The target was the archaeal large ribosomal subunit protein eL30.

Target sequence: MADIGKAIRMAVDTGKVEFGAKSALRLARSGEVRLIVVSKNCPKKFKQDIAYYSNLSKTIVYEFDGTSMELGSLCGKPFPVSALNIHDPGNSNVLELVK

Starting minibinder sequence: MSELIELLEEMRKALDESPKEFIKLVKKFIKVMKKYAKEDDDEELEMFAEFFENFYNKYKDSGKLSKKVKKDMKEVLKVAIKMFKEYLEDEEDQ

Here is the predicted structure of the unmutated complex.
């Protein structure tokens, strides 16, 4: 797990991602996403719903051990990220690390 | 939510044309966004409101925005517009 943060950043840099807990909920319902990463302080309402629908759609959800500001910084973004939705990991092994 | 999306589009347009107008719109956007965040008890919206408030306080007395700041703000605005459109679509489904 020491490289999970590095793997997340690689997926953002080389893959295809969407930001936001609202998007995460939509994608959890549809299952049209490979991985949802949530920050530790992602609002409880969103976390519960994302977990519920992701379980039904067989979508993996990973809780990042940090705040939305820390996840944003990890992604190289100047804004808070409460949920990161990974469509394509690009050159990242993140999907192998979260199994 | 359409009000926030309209403000964000005005901000996107102003960003390249008038830093002064952009900053003025940011102040207005913060006020409206805090209203929605409080009414809906939405911590994600609150986090974004705080981001823009910090931006406003840092740049409110600046006559210029650097190329990097403009690039960063373009990405912020793109994400924000997409996020609020999802909120609007959710309202329409109800």
């Amino acid at each position: 797990m020491a490289d999970i943060g590095k793997a997340i950043r690689m997926a953002v840099d080389t893959g295809k991602v969407e930001f936001g807990a609202k998007s995460a909920l939509r994608l959890a319902r549809s299952g049209e996403v490979r991985l949802i990463v949530v920050s530790k302080n992602c609002p409880k309402k969103f976390k519960q719903d994302i977990a519920y629908y992701s379980n039904l759609s067989k979508t993996i959800v990973y809780e990042f051990d940090g705040t939305s500001m820390e996840l944003g910084s990890l992604c190289g973004k100047p804004f808070p990220v409460s949920a990161l939705n990974i469509h394509d990991p690009g050159n990242s092994n993140v999907l192998e690390l979260v199994k | 939510m359409s009000e926030l999306i309209e403000l964000l589009e005005e901000m996107r347009k102003a960003l390249d044309e008038s830093p002064k107008e952009f900053i003025k719109l940011v102040k207005k956007f913060i006020k409206v966004m805090k209203k929605y965040a409080k009414e809906d008890d939405d911590e994600e919206l609150e986090m974004f409101a705080e981001f823009f408030e910090n931006f406003y306080n840092k740049y409110k007395d600046s006559g210029k925005l650097s190329k990097k700041v403009k690039k960063d703000m373009k990405e912020v605005l793109k994400v924000a517009i997409k996020m609020f459109k999802e909120y609007l679509e959710d309202e329409e489904d109800q």

All structures and outcomes described here were computed, so statements about binding are predictions with no measured affinity behind them.

The first variant, Val79His in helix 4 of the binder, was far superior to the starting design by the score. Histidine lay against target Phe19 and Phe79, as valine had, and its flat ring may have fitted this aromatic pair better than a short, branched side chain. Elsewhere, binder Glu44 reached target Phe46, binder Phe51 reached target Met69, and binder Glu75 reached target Pro78. Binder Glu44 lost its hydrogen bond to the backbone of target Ala21, and binder Phe48 left target Phe79. This variant became the working design.

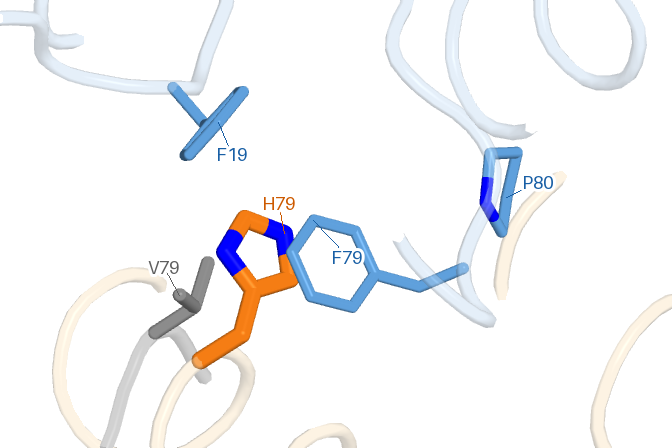
Val79His with target Phe19, Phe79 and Pro80, showing the old side chain in gray, the new one in orange and the target's residues in blue. These views use one predicted model apiece and draw its polar contacts as dashes; the text follows the consensus of the predictions, so the two can differ.

Tyr87Arg, farther along helix 4, was expected to help. Both the old and the new side chain rested against target Lys22, so the direct contact did not explain the gain. Binder Glu44, however, recovered its hydrogen bond to the backbone of target Ala21 and settled against target Gly20 and Ala21, while the salt bridge between binder Lys82 and target Glu18 disappeared. The benefit may have come from this improved seating of Glu44. Arg87 was carried forward with His79.

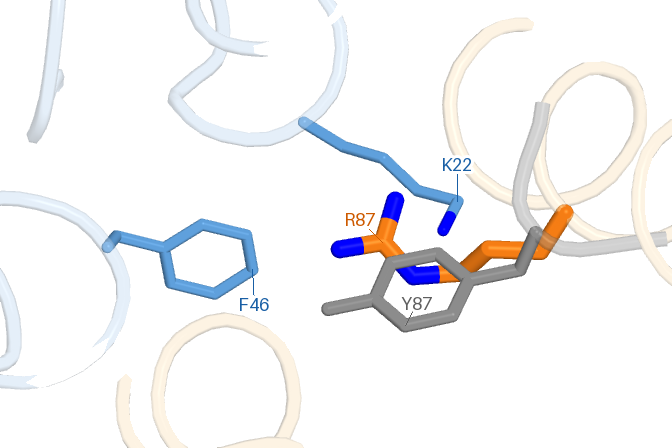
Tyr87Arg with target Lys22 and Phe46.

Val76Thr, also in helix 4, left the score about level with that of the working design. Valine had touched target Pro78 and Phe79, whereas threonine touched only Phe79. Threonine has nearly the shape of valine, with a hydroxyl in place of one methyl group, and the site apparently tolerated the added polarity. Valine was retained.

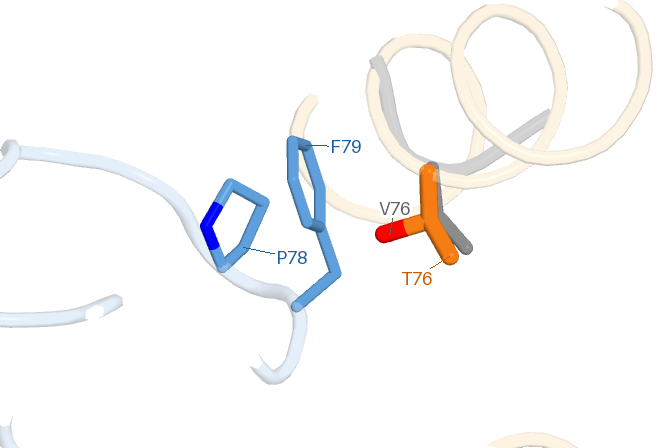
Val76Thr with target Pro78 and Phe79.

His79Met was expected to hurt considerably. The binder adopted a different pose, in which methionine lay along target Gly76, Lys77 and Pro78, away from the Phe19 and Phe79 that histidine had contacted. Since both valine and histidine had sat against those two rings, a long, flexible side chain may have been less able to hold the helix there than a compact or rigid one. His79 stayed in the working design.

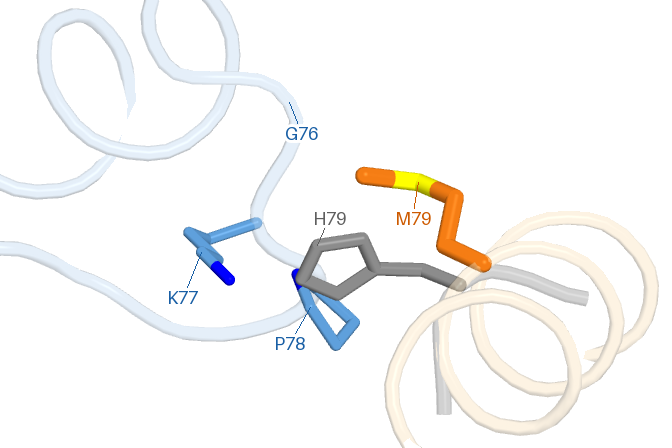
His79Met with target Gly76, Lys77 and Pro78, the old binder being laid onto the new pose.

With Val76Ile, predicted binding was essentially unchanged. Isoleucine kept both of valine's contacts, with target Pro78 and Phe79, although binder Phe51 lost touch with target Pro78. Like valine and threonine, isoleucine branches at the beta carbon, and its extra carbon seemed to be accommodated without any net benefit. The edit was not adopted.

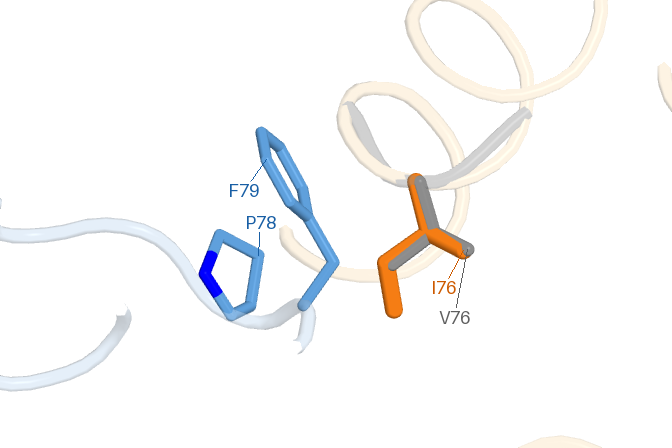
Val76Ile with target Pro78 and Phe79.

Glu43Gly, in helix 3 of the binder, was superior by the score. Glutamate had leaned on target Pro43, while glycine only grazed target Pro43 and Phe46. Neighboring residues gained contacts: binder Asp42 met target Phe46, and binder Met47 met target Asn41 and Ser68. Removing a charged side chain from beside a proline and a phenylalanine may have let this end of the helix sit more snugly on the target. Gly43 joined His79 and Arg87 in the working design.

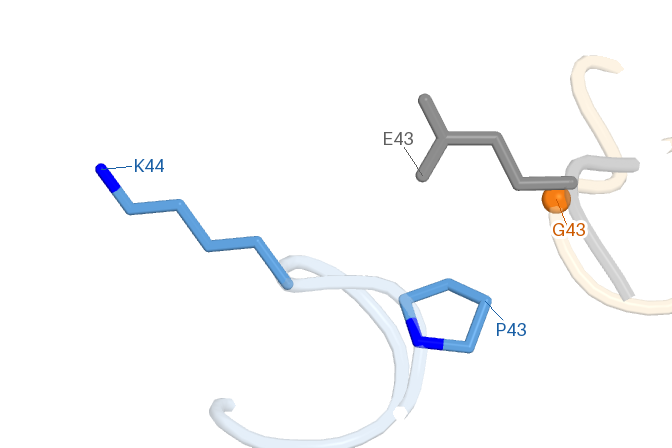
Glu43Gly with target Pro43 and Lys44.

Glu17Lys, a charge reversal in helix 1 of the binder, was expected neither to help nor to hurt. Neither side chain made a lasting contact with the target, which probably explained why the sign of the charge mattered so little. The working design kept Glu17.

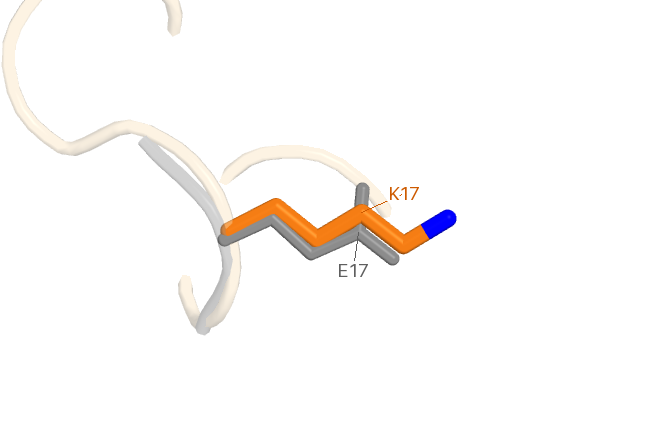
Glu17Lys, with no target residue near enough to be drawn.

The Glu44Ile variant, edited in helix 3, was markedly inferior by the score. In the working design, binder Glu44 lay against target Gly20, Ala21 and Phe46 and formed hydrogen bonds to the backbone of target Ala21 and Lys22. Those two residues begin a target helix, where exposed backbone amides typically welcome a carboxylate. Isoleucine touched target Ala21, Pro43 and Phe46, but its side chain could accept no hydrogen bonds.

The changes extended across the interface. Binder Asp42 left target Phe46, binder Phe51 left target Phe79, and binder His79 left target Phe19, while binder Arg87 came close to the like charge of target Lys22. This pattern suggested that Glu44 anchored the binder as a whole, and the edit was discarded.

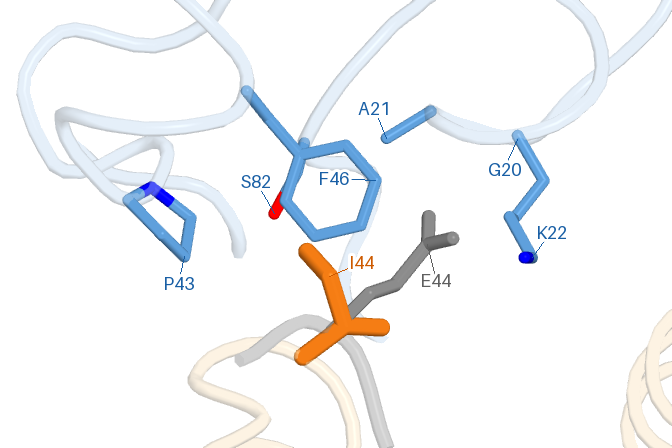
Glu44Ile with target Gly20, Ala21, Lys22, Pro43, Phe46 and Ser82.

Pro19Phe, in helix 2 of the binder, made no appreciable difference to the score. Proline had no persistent partner on the target, and phenylalanine found none, so the added aromatic surface apparently had nothing to contribute to the interface. Proline was kept.

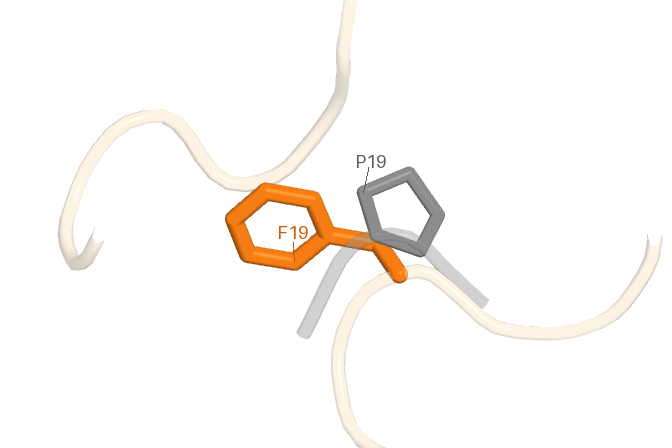
Pro19Phe, with no target residue within drawing range.

A large loss of predicted binding followed Val76Phe. Phenylalanine still touched target Phe79 but lacked valine's contact with target Pro78. That missing contact was unlikely to be the whole cause, because threonine had given it up at no evident cost. More plausibly, the bulky ring fitted poorly in a space that accepted the smaller, beta-branched valine, threonine and isoleucine. Val76 remained in place.

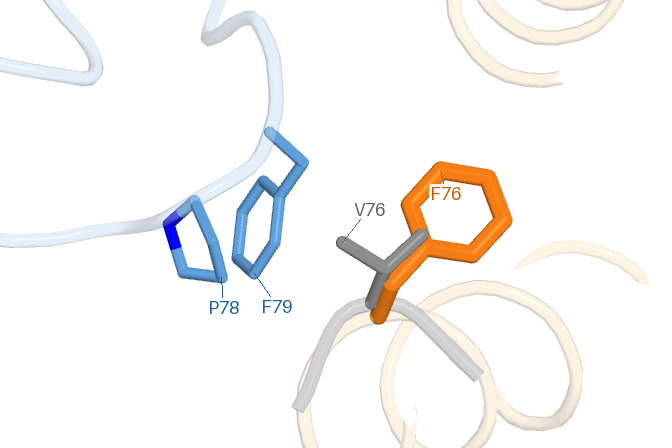
Val76Phe with target Pro78 and Phe79.

Asp61Asn, in the binder loop between helices 3 and 4, scored about the same as the working design. The edit removed a negative charge while preserving the size of the side chain, and neither residue engaged the target consistently. It was not carried forward.

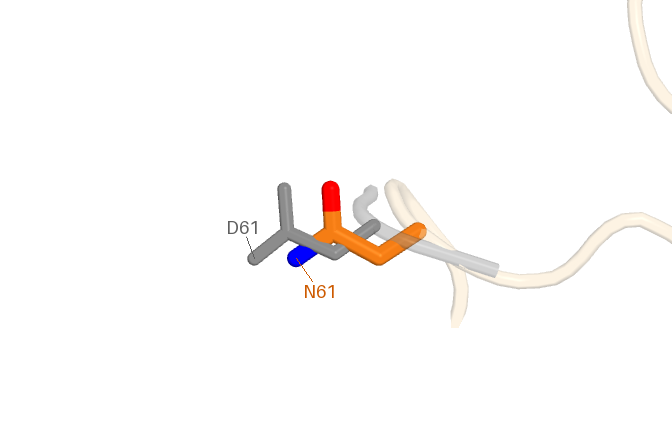
Asp61Asn, with no target residue close enough to appear.

Glu44Arg was expected to hurt severely. The binder could not be placed on the target with confidence, so no contacts could be assigned to the arginine. Its side chain is longer than that of glutamate, carries the opposite charge and donates hydrogen bonds, making it a poor chemical match for the backbone amides of target Ala21 and Lys22. Loss of that anchor was the likely cause, as with isoleucine, and Glu44 was retained.

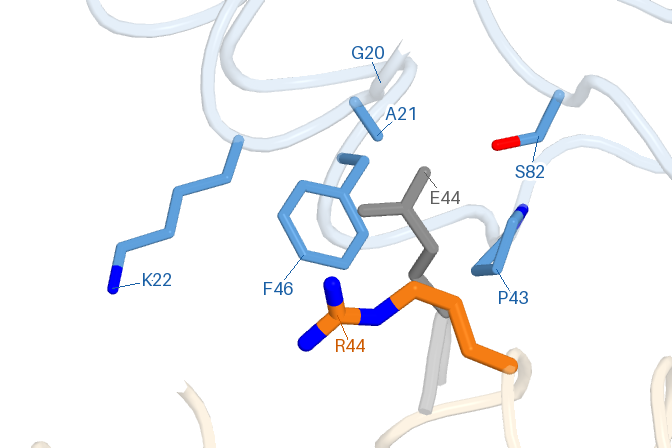
Glu44Arg with target Gly20, Ala21, Lys22, Pro43, Phe46 and Ser82.

Asn54Lys was neither superior nor inferior by the score. Although the position belonged to helix 3, which supplied several interface residues, neither asparagine nor lysine held a contact with the target. The longer, positively charged side chain offered no evident advantage, and the working design was left as it was.

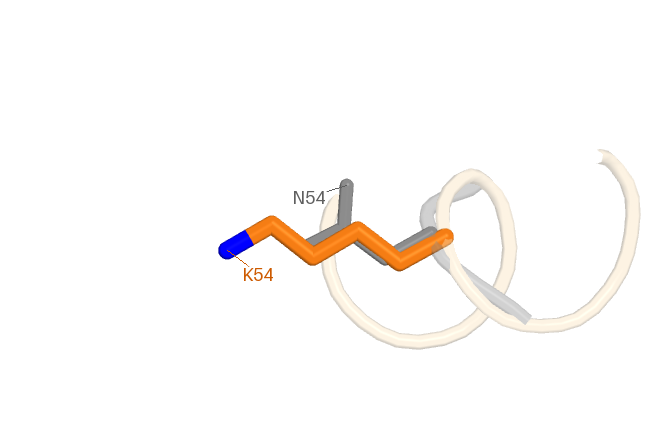
Asn54Lys, with no target residue near enough to be shown.

For Glu9Lys, in helix 1, the expected effect was negligible. The residue had no stable contact with the target before or after the edit. Together with Glu17Lys, this suggested that the prediction was insensitive to single charge reversals on this helix. Glu9 was kept.

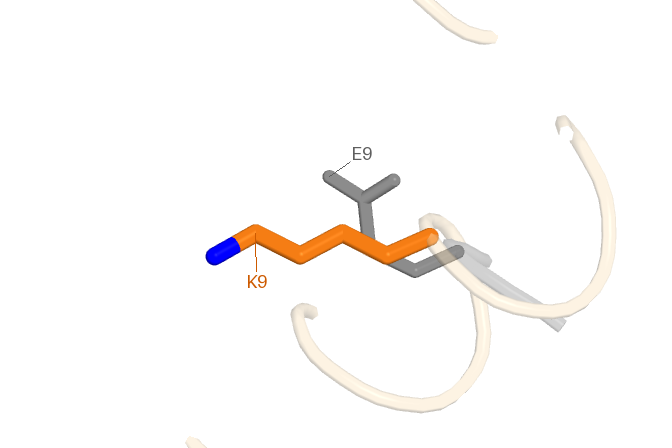
Glu9Lys, with no target residue close enough to be drawn.

Arg87Glu proved far inferior by the score. Arginine had simply rested against target Lys22, whereas glutamate formed a salt bridge with it, as did binder Asp42. At the same time, binder Asp42 left target Phe46, binder His79 left target Phe19, and binder Glu86 lost its hydrogen bond to target Ser23. One possible reading was that the new attraction to target Lys22 drew the binder out of its better alignment. Glutamate also added a negative charge beside binder Glu86 and Asp90, which neither tyrosine nor arginine had done. Two new salt bridges thus accompanied a worse prediction, and Arg87 stayed.

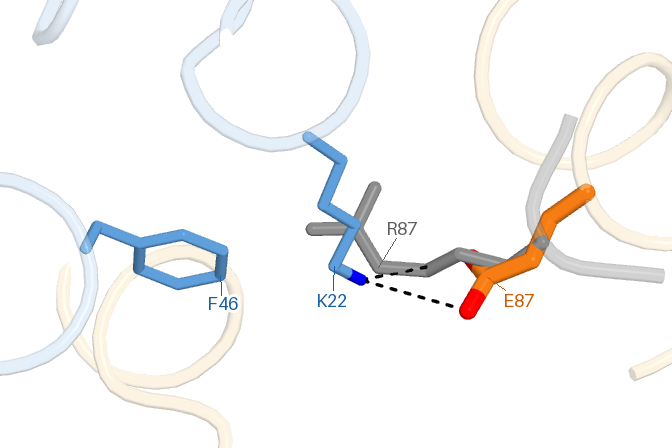
Arg87Glu with target Lys22 and Phe46.

Val76Thr, tested again now that the working design contained Gly43, left predicted binding about where it was. As before, threonine kept the contact with target Phe79 and gave up the one with target Pro78. The agreement supported the inference that size and shape mattered more here than strict hydrophobicity. Valine was again retained.

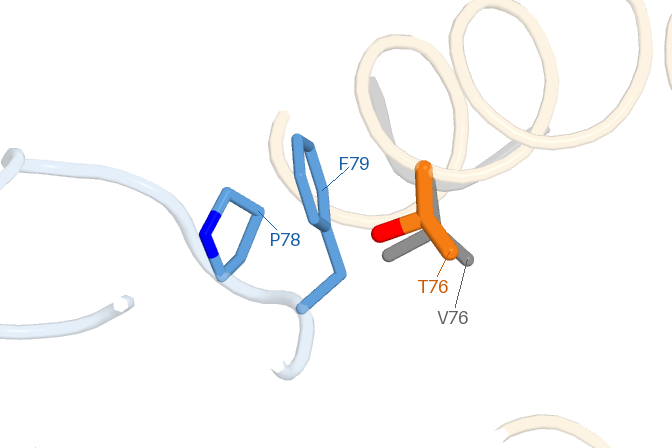
Val76Thr in the Gly43 background, with target Pro78 and Phe79.

Leu65Phe, in the binder loop preceding helix 4, had no clear effect on the score. The edit exchanged one hydrophobic side chain for a larger one at a position where neither made sustained contact with the target. It was not taken into the working design.

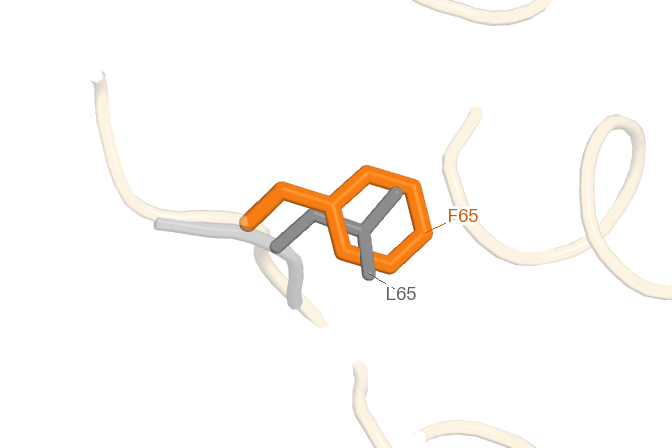
Leu65Phe, with no target residue lying close enough to be shown.

Glu44Asp was expected to hurt substantially. Aspartate preserved the negative charge and formed a hydrogen bond to target Ser82, but it lost glutamate's bonds to the backbone of target Ala21 and Lys22, along with the contacts to target Gly20, Ala21 and Phe46. In addition, binder Asp42 separated from target Phe46, binder Met47 from target Ser68, and binder Phe51 from target Phe79. Being one methylene shorter, aspartate probably could not reach the backbone site while the rest of the binder stayed seated. With the isoleucine and arginine variants, this implied that the position needed both the carboxylate and the length of glutamate, which was kept.

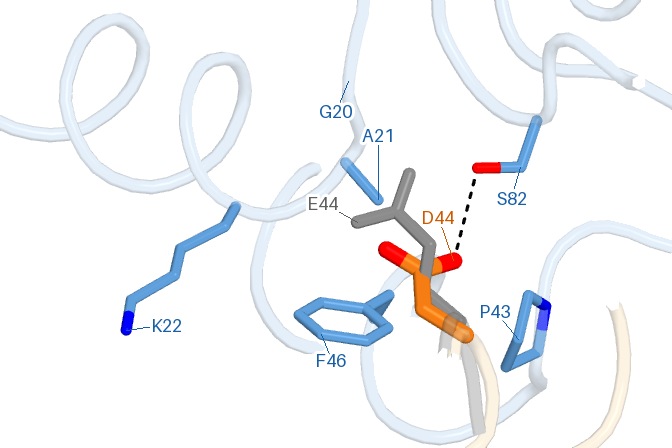
Glu44Asp with target Gly20, Ala21, Lys22, Pro43, Phe46 and Ser82.

The best design overall carried Glu43Gly/Val79His/Tyr87Arg. It was far superior to the starting design by the score, and its interface was predicted with confidence.

Final minibinder sequence: MSELIELLEEMRKALDESPKEFIKLVKKFIKVMKKYAKEDDDGELEMFAEFFENFYNKYKDSGKLSKKVKKDMKEVLKHAIKMFKERLEDEEDQ

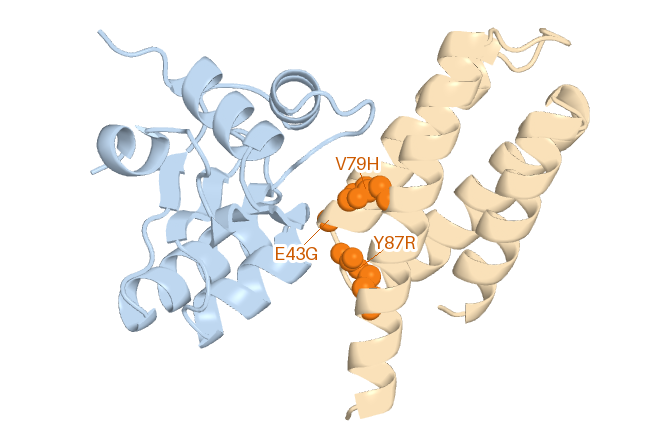
The whole final complex, with the target in pale blue, the binder in pale orange and the side chains that differ from the start as orange spheres.

Taken together, the predictions favored a binder that met eL30 with helices 3 and 4 and placed a glutamate at binder position 44, hydrogen bonded to the backbone of target Ala21 and Lys22. Glycine was preferred to glutamate at the adjacent binder position 43. Over the target's hydrophobic patch, the predictions favored histidine at binder position 79, against target Phe19 and Phe79, and a small or medium beta-branched residue at binder position 76, beside target Pro78 and Phe79. Arginine was the best residue tried at binder position 87, next to target Lys22.

Other contacts supported the modelled interface, although their side chains were never varied. Binder Met47, Phe48 and Phe51 gathered around target Pro80, and Phe51 also covered target Met69, Pro78 and Phe79. Binder Glu75, Glu86 and Asp90 formed salt bridges with target Lys77, Arg26 and Lys22, respectively.

The predictions disfavored a shorter, nonpolar or positively charged replacement for binder Glu44, a bulky aromatic at binder position 76, methionine at binder position 79, and glutamate at binder position 87 despite its salt bridge. Edits at binder positions 9, 17, 19, 54, 61 and 65, none of which held a contact with the target, offered no expected gain.